# Fitting a nanobody to acyl carrier protein

The surface covered by this nanobody is a largely helical face of a bacterial acyl carrier protein, where acidic side chains lie among hydrophobic ones. Every structure here, and every verdict on binding, is computed rather than measured.

Target sequence: MMSLTKAQIEEKVKNVVCNQLQVDASEVKADSLFVDDLGADSLDLTELAVAFEDEFDIEIPEADFGQLSTVAGVVDYIQGRLS

Starting nanobody: EVQLVESGGGLVQPGGSLTLSCAASGSTFTPNAMAWYRQAPGKKRELVAGIASNGKTRYMDSVKGRFTISRDNAKNSVYLQMNSLRAEDTAVYYCAALHVGPSKEPSLYWGQGTLVTVSS

Computed backbone of the complex, before any changes:
């Protein structure tokens, strides 16, 4: 089984973000902040966390959650978890 | 360290009611959101209901009108009143709390889960 590339991880992350926050793909940049730039509220953040865990079949510890404020941060985190 | 402690799960007949409770201990902050998730065997974890510190609520469609989420900010506690229970509501229910720090760093905390079984 082939591991996911960074580009594949990024595509999956952006899809989760677009679906959960109901934003268009053109609004989502690697450095977009979920709260300040994409309008996520506190309930949206809980949903994003669960959706990322489900998408990649991982568990994200409380200590790591602070790394998940932008698309790029999530991509880098997941790449590290899957390698 | 913040710990979430759930209680109130158990065995109940269809049409019955349960109240789930969850308290955040070891915390000096009011969580920005608290929520109940559930997971049945072989299924993905799903949001049942969530409530923000300002009282805004969110429910999954299948529980609207049957479940009510509430919170007590002074006790850092969240409650789920479950009425008109159905077999499909059988799952482990997890309490979650989200805090966003002063630098907007989010922290998400989970409880250990409490089992709700709806069966004749």
């Amino acid at each position: 089984m082939m591991s996911l590339t960074k580009a594949q991880i990024e595509e999956k992350v952006k899809n989760v973000v677009c679906n959960q926050l109901q934003v268009d793909a053109s609004e989502v940049k690697a450095d977009s902040l979920f709260v300040d730039d994409l309008g996520a509220d506190s309930l949206d953040l809980t949903e994003l966390a669960v959706a990322f865990e489900d998408e990649f079949d991982i568990e994200i510890p409380e200590a790591d959650f602070g790394q998940l404020s932008t698309v790029a941060g999530v991509v880098d985190y997941i790449q590290g978890r899957l390698s | 360290e913040v710990q979430l402690v759930e209680s109130g799960g158990g065995l109940v007949q269809p049409g019955g009611s349960l109240t789930l409770s969850c308290a955040a201990s070891g915390s000096t902050f009011t969580p920005n959101a608290m929520a109940w998730y559930r997971q049945a065997p072989g299924k993905k974890r799903e949001l049942v209901a969530g409530i923000a510190s300002n009282g805004k609520t969110r429910y999954m469609d299948s529980v609207k009108g049957r479940f009510t989420i509430s919170r007590d900010n002074a006790k850092n506690s969240v409650y789920l009143q479950m009425n008109s229970l159905r077999a499909e509501d059988t799952a482990v229910y997890y309490c979650a709390a989200l805090h966003v720090g002063p630098s907007k760093e989010p922290s998400l905390y989970w409880g250990q889960g409490t089992l709700v079984t709806v069966s004749s």

Residues are numbered sequentially along each chain, not by an antibody scheme. Each round makes one or two swaps in the current lead, the best binder so far.

## CDR3 and CDR1 on the helical face

Round 1. Taken on its own, Pro106Phe appears to favor predicted binding. In CDR3, proline meets only the target's Phe65, while phenylalanine also reaches Leu45 and Leu68. The larger ring probably covers this hydrophobic patch better, and it is carried forward.

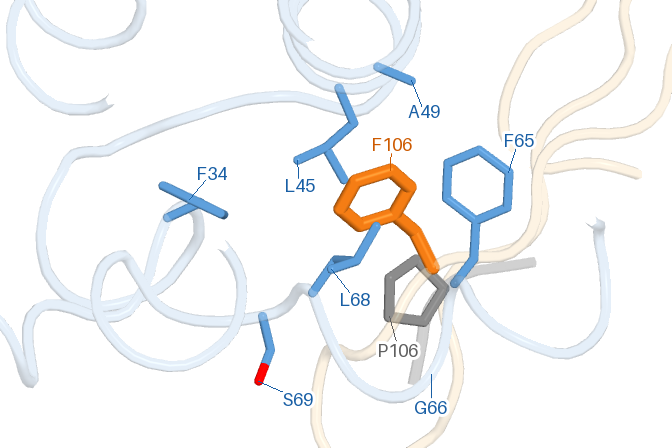
Pro106Phe, with the old side chain gray, the new one orange, and target residues including Leu45, Phe65 and Leu68 blue. In every panel, a dashed line is a polar contact in that particular model; the description keeps to bonds found in a majority of the models.

Round 2. My read on Ala33Lys is a large loss in predicted affinity. This CDR1 alanine rests against the target's Ser42 and Leu43; with lysine, no reliable binding arrangement emerges. A long, charged side chain may fit poorly here, and alanine stays.

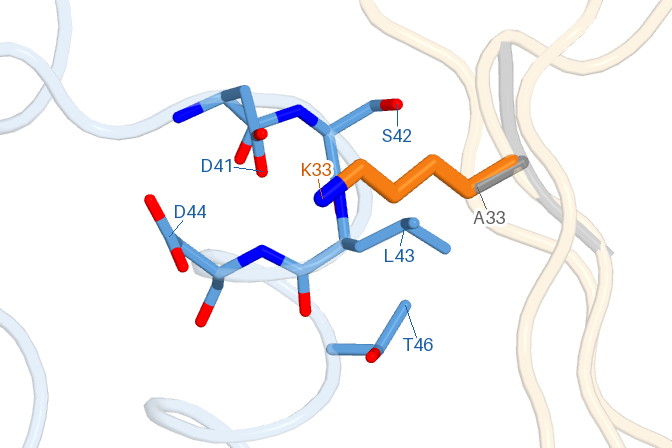
Ala33Lys laid onto the earlier design's pose, near target Ser42 and Leu43.

## Along CDR2 and CDR3

Round 3. The Gly50Phe and Leu108Ile variant is predicted to bind far less strongly than the current lead. Gly50 in CDR2 only grazes target Leu43, and Leu108 in CDR3 lies against target Phe65. The variant cannot be placed with confidence and is dropped. Crowding by the new ring is plausible, but neither swap is tested alone.

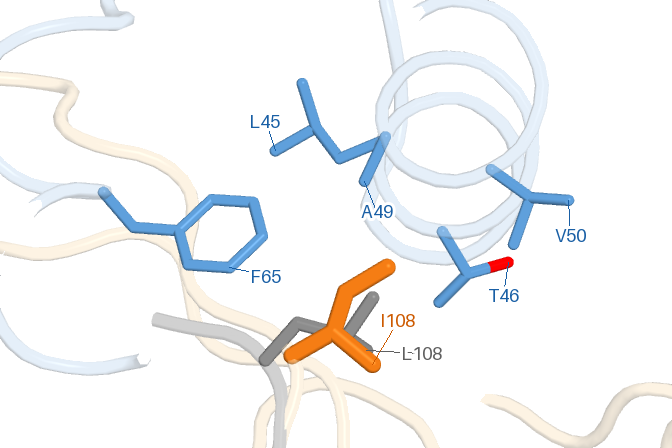
Leu108Ile laid onto the earlier design's pose, near target Thr46 and Phe65.

Round 4. With Leu98Met and Lys104Asn, the modelled variant may well bind as tightly as the current lead. In CDR3, methionine keeps leucine's contacts with target Leu45 and Thr46 but loses Ser42. Asparagine gives up lysine's contact with target Val35 and its salt bridge to Asp36, so that bridge may be dispensable. Neither swap is kept.

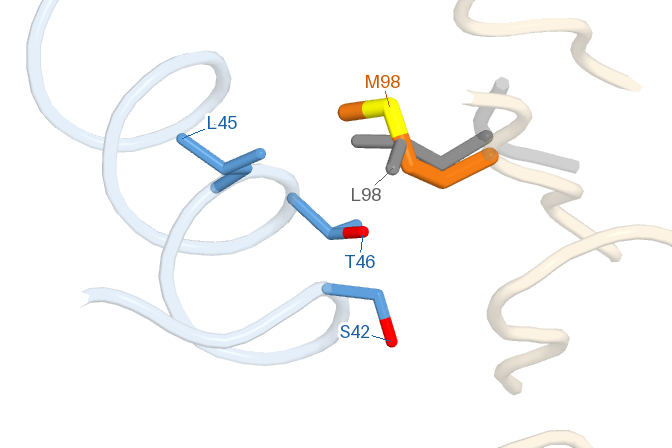
Leu98Met beside target Ser42, Leu45 and Thr46.

Round 5. Together, Arg58Lys and Lys104Tyr appear to disfavor predicted binding. Arg58 in CDR2 touches target Leu43 and forms salt bridges with Asp41, Asp44 and Glu47; lysine retains only Glu47. Tyr104 still meets target Val35 and Asp36, with a hydrogen bond replacing the salt bridge. Arginine's broad guanidinium group may suit clustered acids better, though either swap could be responsible. The lead stands.

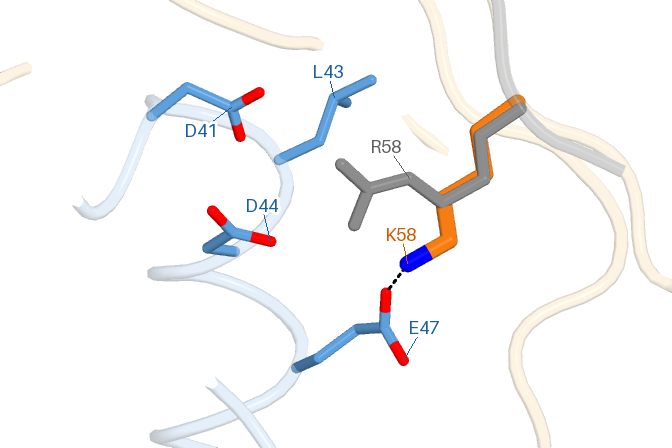
Arg58Lys among target Asp41, Leu43, Asp44 and Glu47.

## Around target Asp41, Ser42 and Leu43

Round 6. For Asn32Gln with Ala52Tyr, the prediction is a probable gain in affinity. In CDR2, Ala52 only brushes target Ser42 and Leu43, whereas tyrosine lies against Asp41 and Leu43 and hydrogen-bonds to Asp41. In CDR1, Gln32 loses the backbone hydrogen bond to target Ser42. Binder Lys56, Arg58 and Glu105 also let go of target Asp41, Glu47 and Gly66, respectively. The added packing may outweigh these losses, and both swaps go forward.

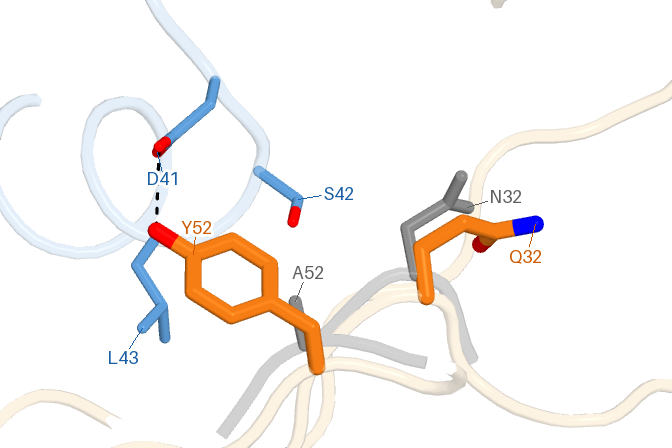
Ala52Tyr and Asn32Gln beside target Asp41, Ser42 and Leu43.

Round 7. The Gln32Asn and Val100Ile variant is predicted to bind more strongly than the current lead. Position 32 only skims target Ser42 either way. In CDR3, valine has no lasting contact, but isoleucine reaches target Ser42 and Leu45, and binder Arg58 regains its bridge to target Glu47. Isoleucine's extra carbon may help, although its effect is not isolated. Both swaps are kept.

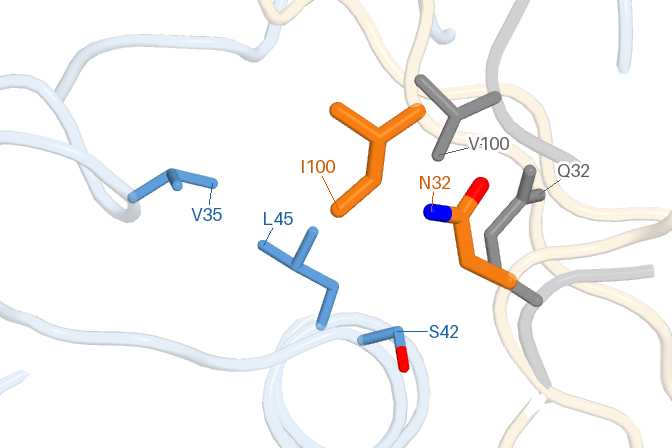
Val100Ile and Gln32Asn with target Val35, Ser42 and Leu45.

## The surfaces at target Leu45 and Leu43

Round 8. On its own, Phe106Thr appears to disfavor predicted binding. Threonine keeps target Phe65 but loses Leu45 and Leu68, much like the original proline. This supports the idea that the patch needs hydrophobic bulk, and phenylalanine stays.

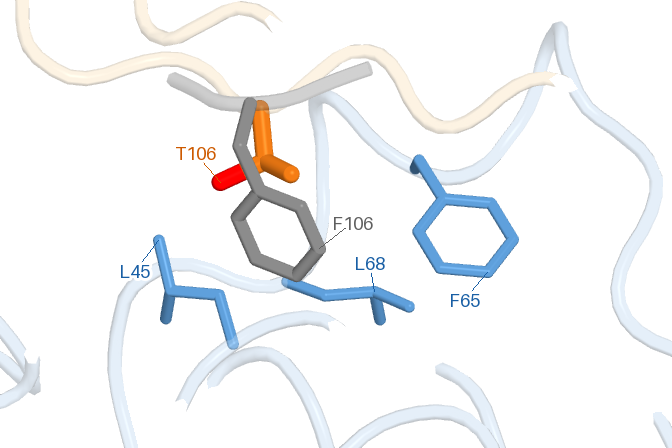
Phe106Thr facing target Leu45, Phe65 and Leu68.

Round 9. I read Leu98Glu with Phe106Gln as a large loss in computed affinity. Glu98 hydrogen-bonds to target Ser42 but abandons Leu45 and Thr46. Gln106 hydrogen-bonds to the backbone of target Leu45 but leaves Phe65 and Leu68. The new bonds probably cannot repay the lost packing and the cost of stripping water from polar groups. Both swaps are dropped.

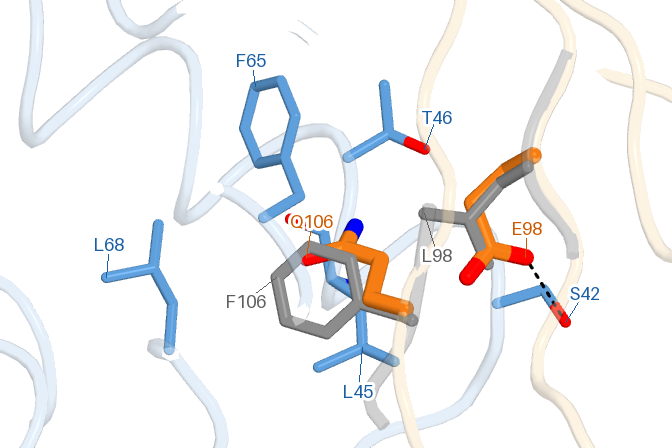
Phe106Gln and Leu98Glu with target Ser42, Leu45, Thr46, Phe65 and Leu68.

Round 10. Taken alone, Tyr52Leu is expected to bind about as tightly as the current lead. Leucine loses target Asp41, hydrogen bond included, but sits against Ser42 and Leu43. Packing therefore seems able to stand in for that bond. Tyrosine is retained.

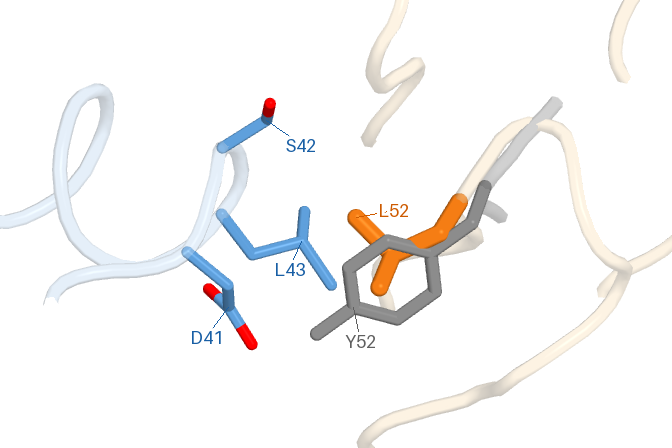
Tyr52Leu beside target Asp41, Ser42 and Leu43.

Round 11. Together, Tyr52Lys and Phe106Ala appear to disfavor predicted binding strongly. Lys52 keeps tyrosine's packing partners and forms a salt bridge with target Asp41, while Ala106 scarcely reaches target Phe65 and Gly66. Given round 8, uncovering the hydrophobic patch probably contributes; lysine's own effect is unknown. The lead is unchanged.

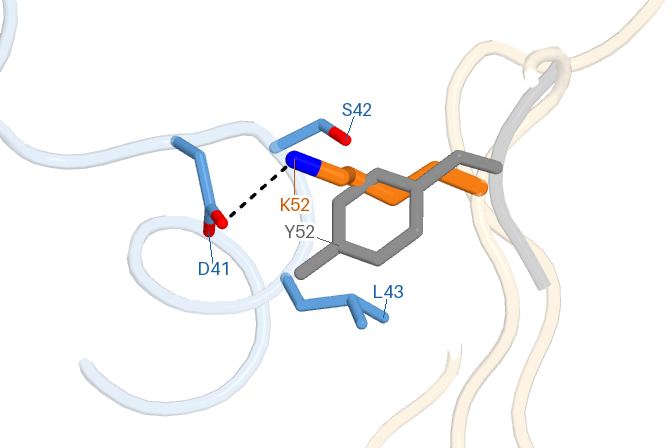
Tyr52Lys beside target Asp41, Ser42 and Leu43.

## The acidic residues and their neighbors

Round 12. My read on Arg58Thr with Phe106Asp is a steep fall in predicted affinity. In the lead, Arg58 bridges to target Asp44 and Glu47, and Phe106 covers the hydrophobic patch. The variant has no dependable placement and is discarded. Removing a positive charge and adding a negative one plausibly suits this acidic target poorly, as does losing the ring.

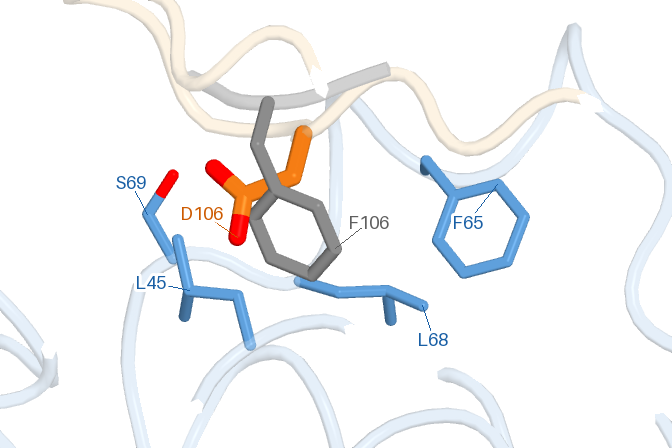
Phe106Asp laid onto the earlier design's pose, near target Leu45, Phe65 and Leu68.

Round 13. The Ala33Met and Ser107His variant is computed to bind less strongly than the current lead. Methionine keeps target Ser42 and Leu43 and adds Thr46, while the binder's framework Tyr37 loses its hydrogen bond to Thr46 and Arg58 its bridge to Glu47. In CDR3, His107 loses serine's faint touch on target Glu62 and Phe65. These contacts do not single out a cause, and neither swap is kept.

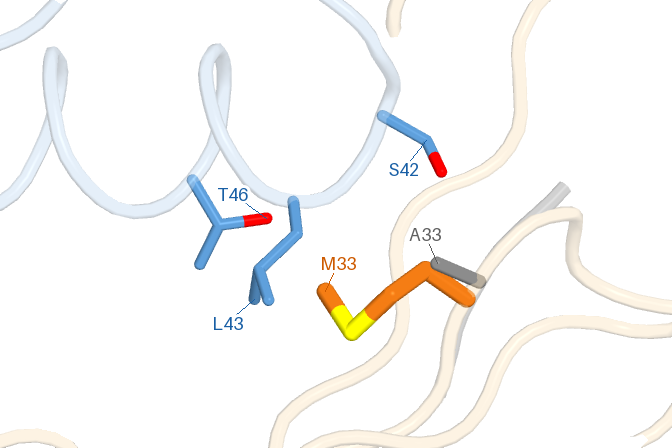
Ala33Met beside target Ser42, Leu43 and Thr46.

Round 14. With Arg58Gly and Tyr109His, the modelled variant may well bind far less tightly than the current lead. His109 in CDR3 preserves tyrosine's packing and hydrogen bond with target Glu62. Gly58 loses target Leu43, Asp44 and Glu47, making arginine's removal the likelier, though unproven, cause. The lead stands.

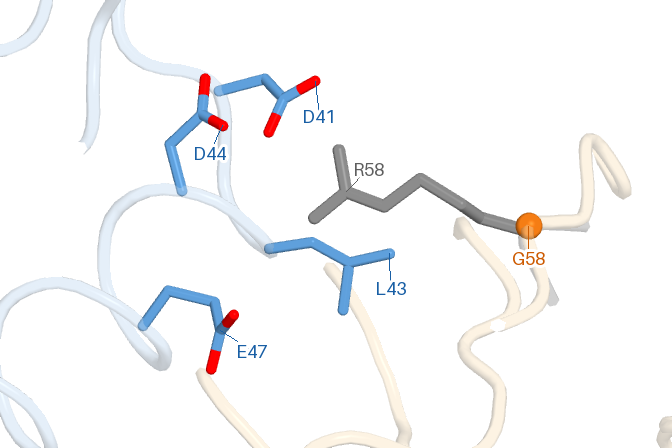
Arg58Gly with target Asp41, Leu43, Asp44 and Glu47.

Round 15. Together, Ala33Leu and Asn54Asp appear to favor predicted binding. Leucine meets target Ser42 and Leu43 just as alanine does, and CDR2 position 54 has no stable contact before or after. Binder Leu47 gains target Leu43, Tyr37 shifts its hydrogen bonding to the side chain of target Glu47, and Arg58 loses its bridge to target Asp44. Leucine may fill the space more snugly, but the contacts do not settle this. Both swaps go forward.

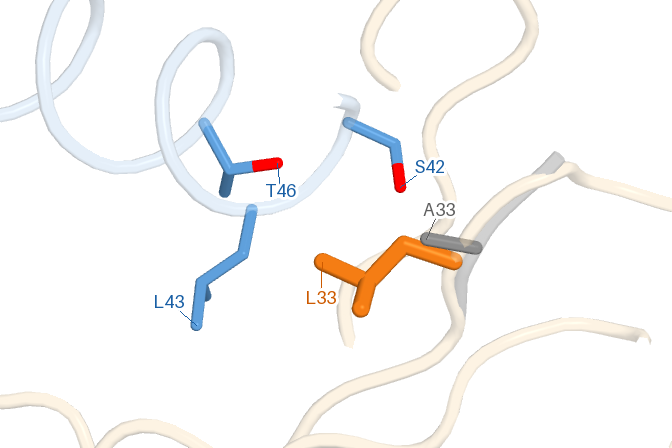
Ala33Leu beside target Ser42, Leu43 and Thr46.

Round 16. For Tyr52His with Leu98Asp, the prediction is a probable loss in affinity. His52 keeps target Leu43 but trades Asp41 for a hydrogen bond to Ser42. Asp98 hydrogen-bonds to target Thr46 but loses Leu45, and binder Phe106 slips off target Leu68. As in round 9, polar contacts seem a poor exchange for hydrophobic ones. Neither swap is kept.

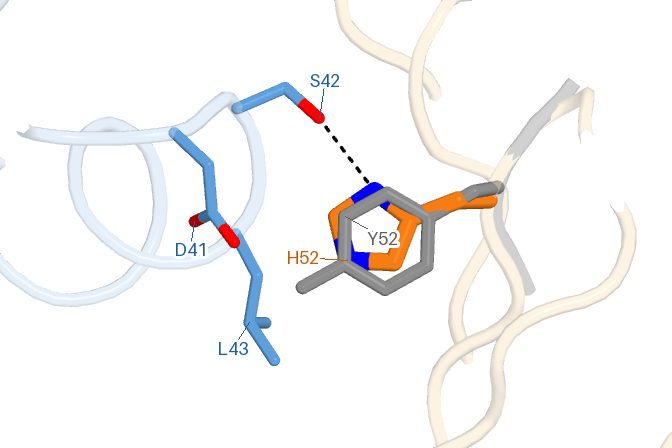
Tyr52His beside target Asp41, Ser42 and Leu43.

## The whole interface

The best design is the lead from round 15, predicted to bind far better than the start. It carries Ala33Leu, Ala52Tyr, Asn54Asp, Val100Ile and Pro106Phe.

Final nanobody: EVQLVESGGGLVQPGGSLTLSCAASGSTFTPNLMAWYRQAPGKKRELVAGIYSDGKTRYMDSVKGRFTISRDNAKNSVYLQMNSLRAEDTAVYYCAALHIGPSKEFSLYWGQGTLVTVSS

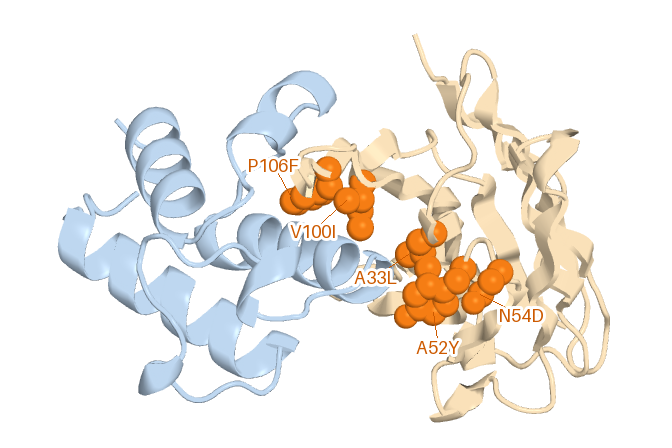
The final complex, with the target pale blue, the binder pale orange, and side chains that differ from the start as orange spheres.

The predictions most clearly favor a large hydrophobic side chain at binder position 106, with phenylalanine covering target Leu45, Phe65 and Leu68. Paired swaps suggest aliphatic residues nearby: leucine or methionine at 98 and isoleucine at 100. Around target Leu43, they favor tyrosine or leucine at 52, probably leucine at 33, and keeping arginine at 58, although its salt bridges are absent from the final model. The binder's untested framework residues Tyr37, Arg45 and Trp110 cover target Val50, with Arg45 also bridging to Glu53 and Asp54.

The predictions disfavor lysine at 33, small or polar residues at 106 and, less certainly, acids at 98 or bulk at 50. Acidic as this target is, they do not reward giving up hydrophobic packing for a new hydrogen bond or salt bridge.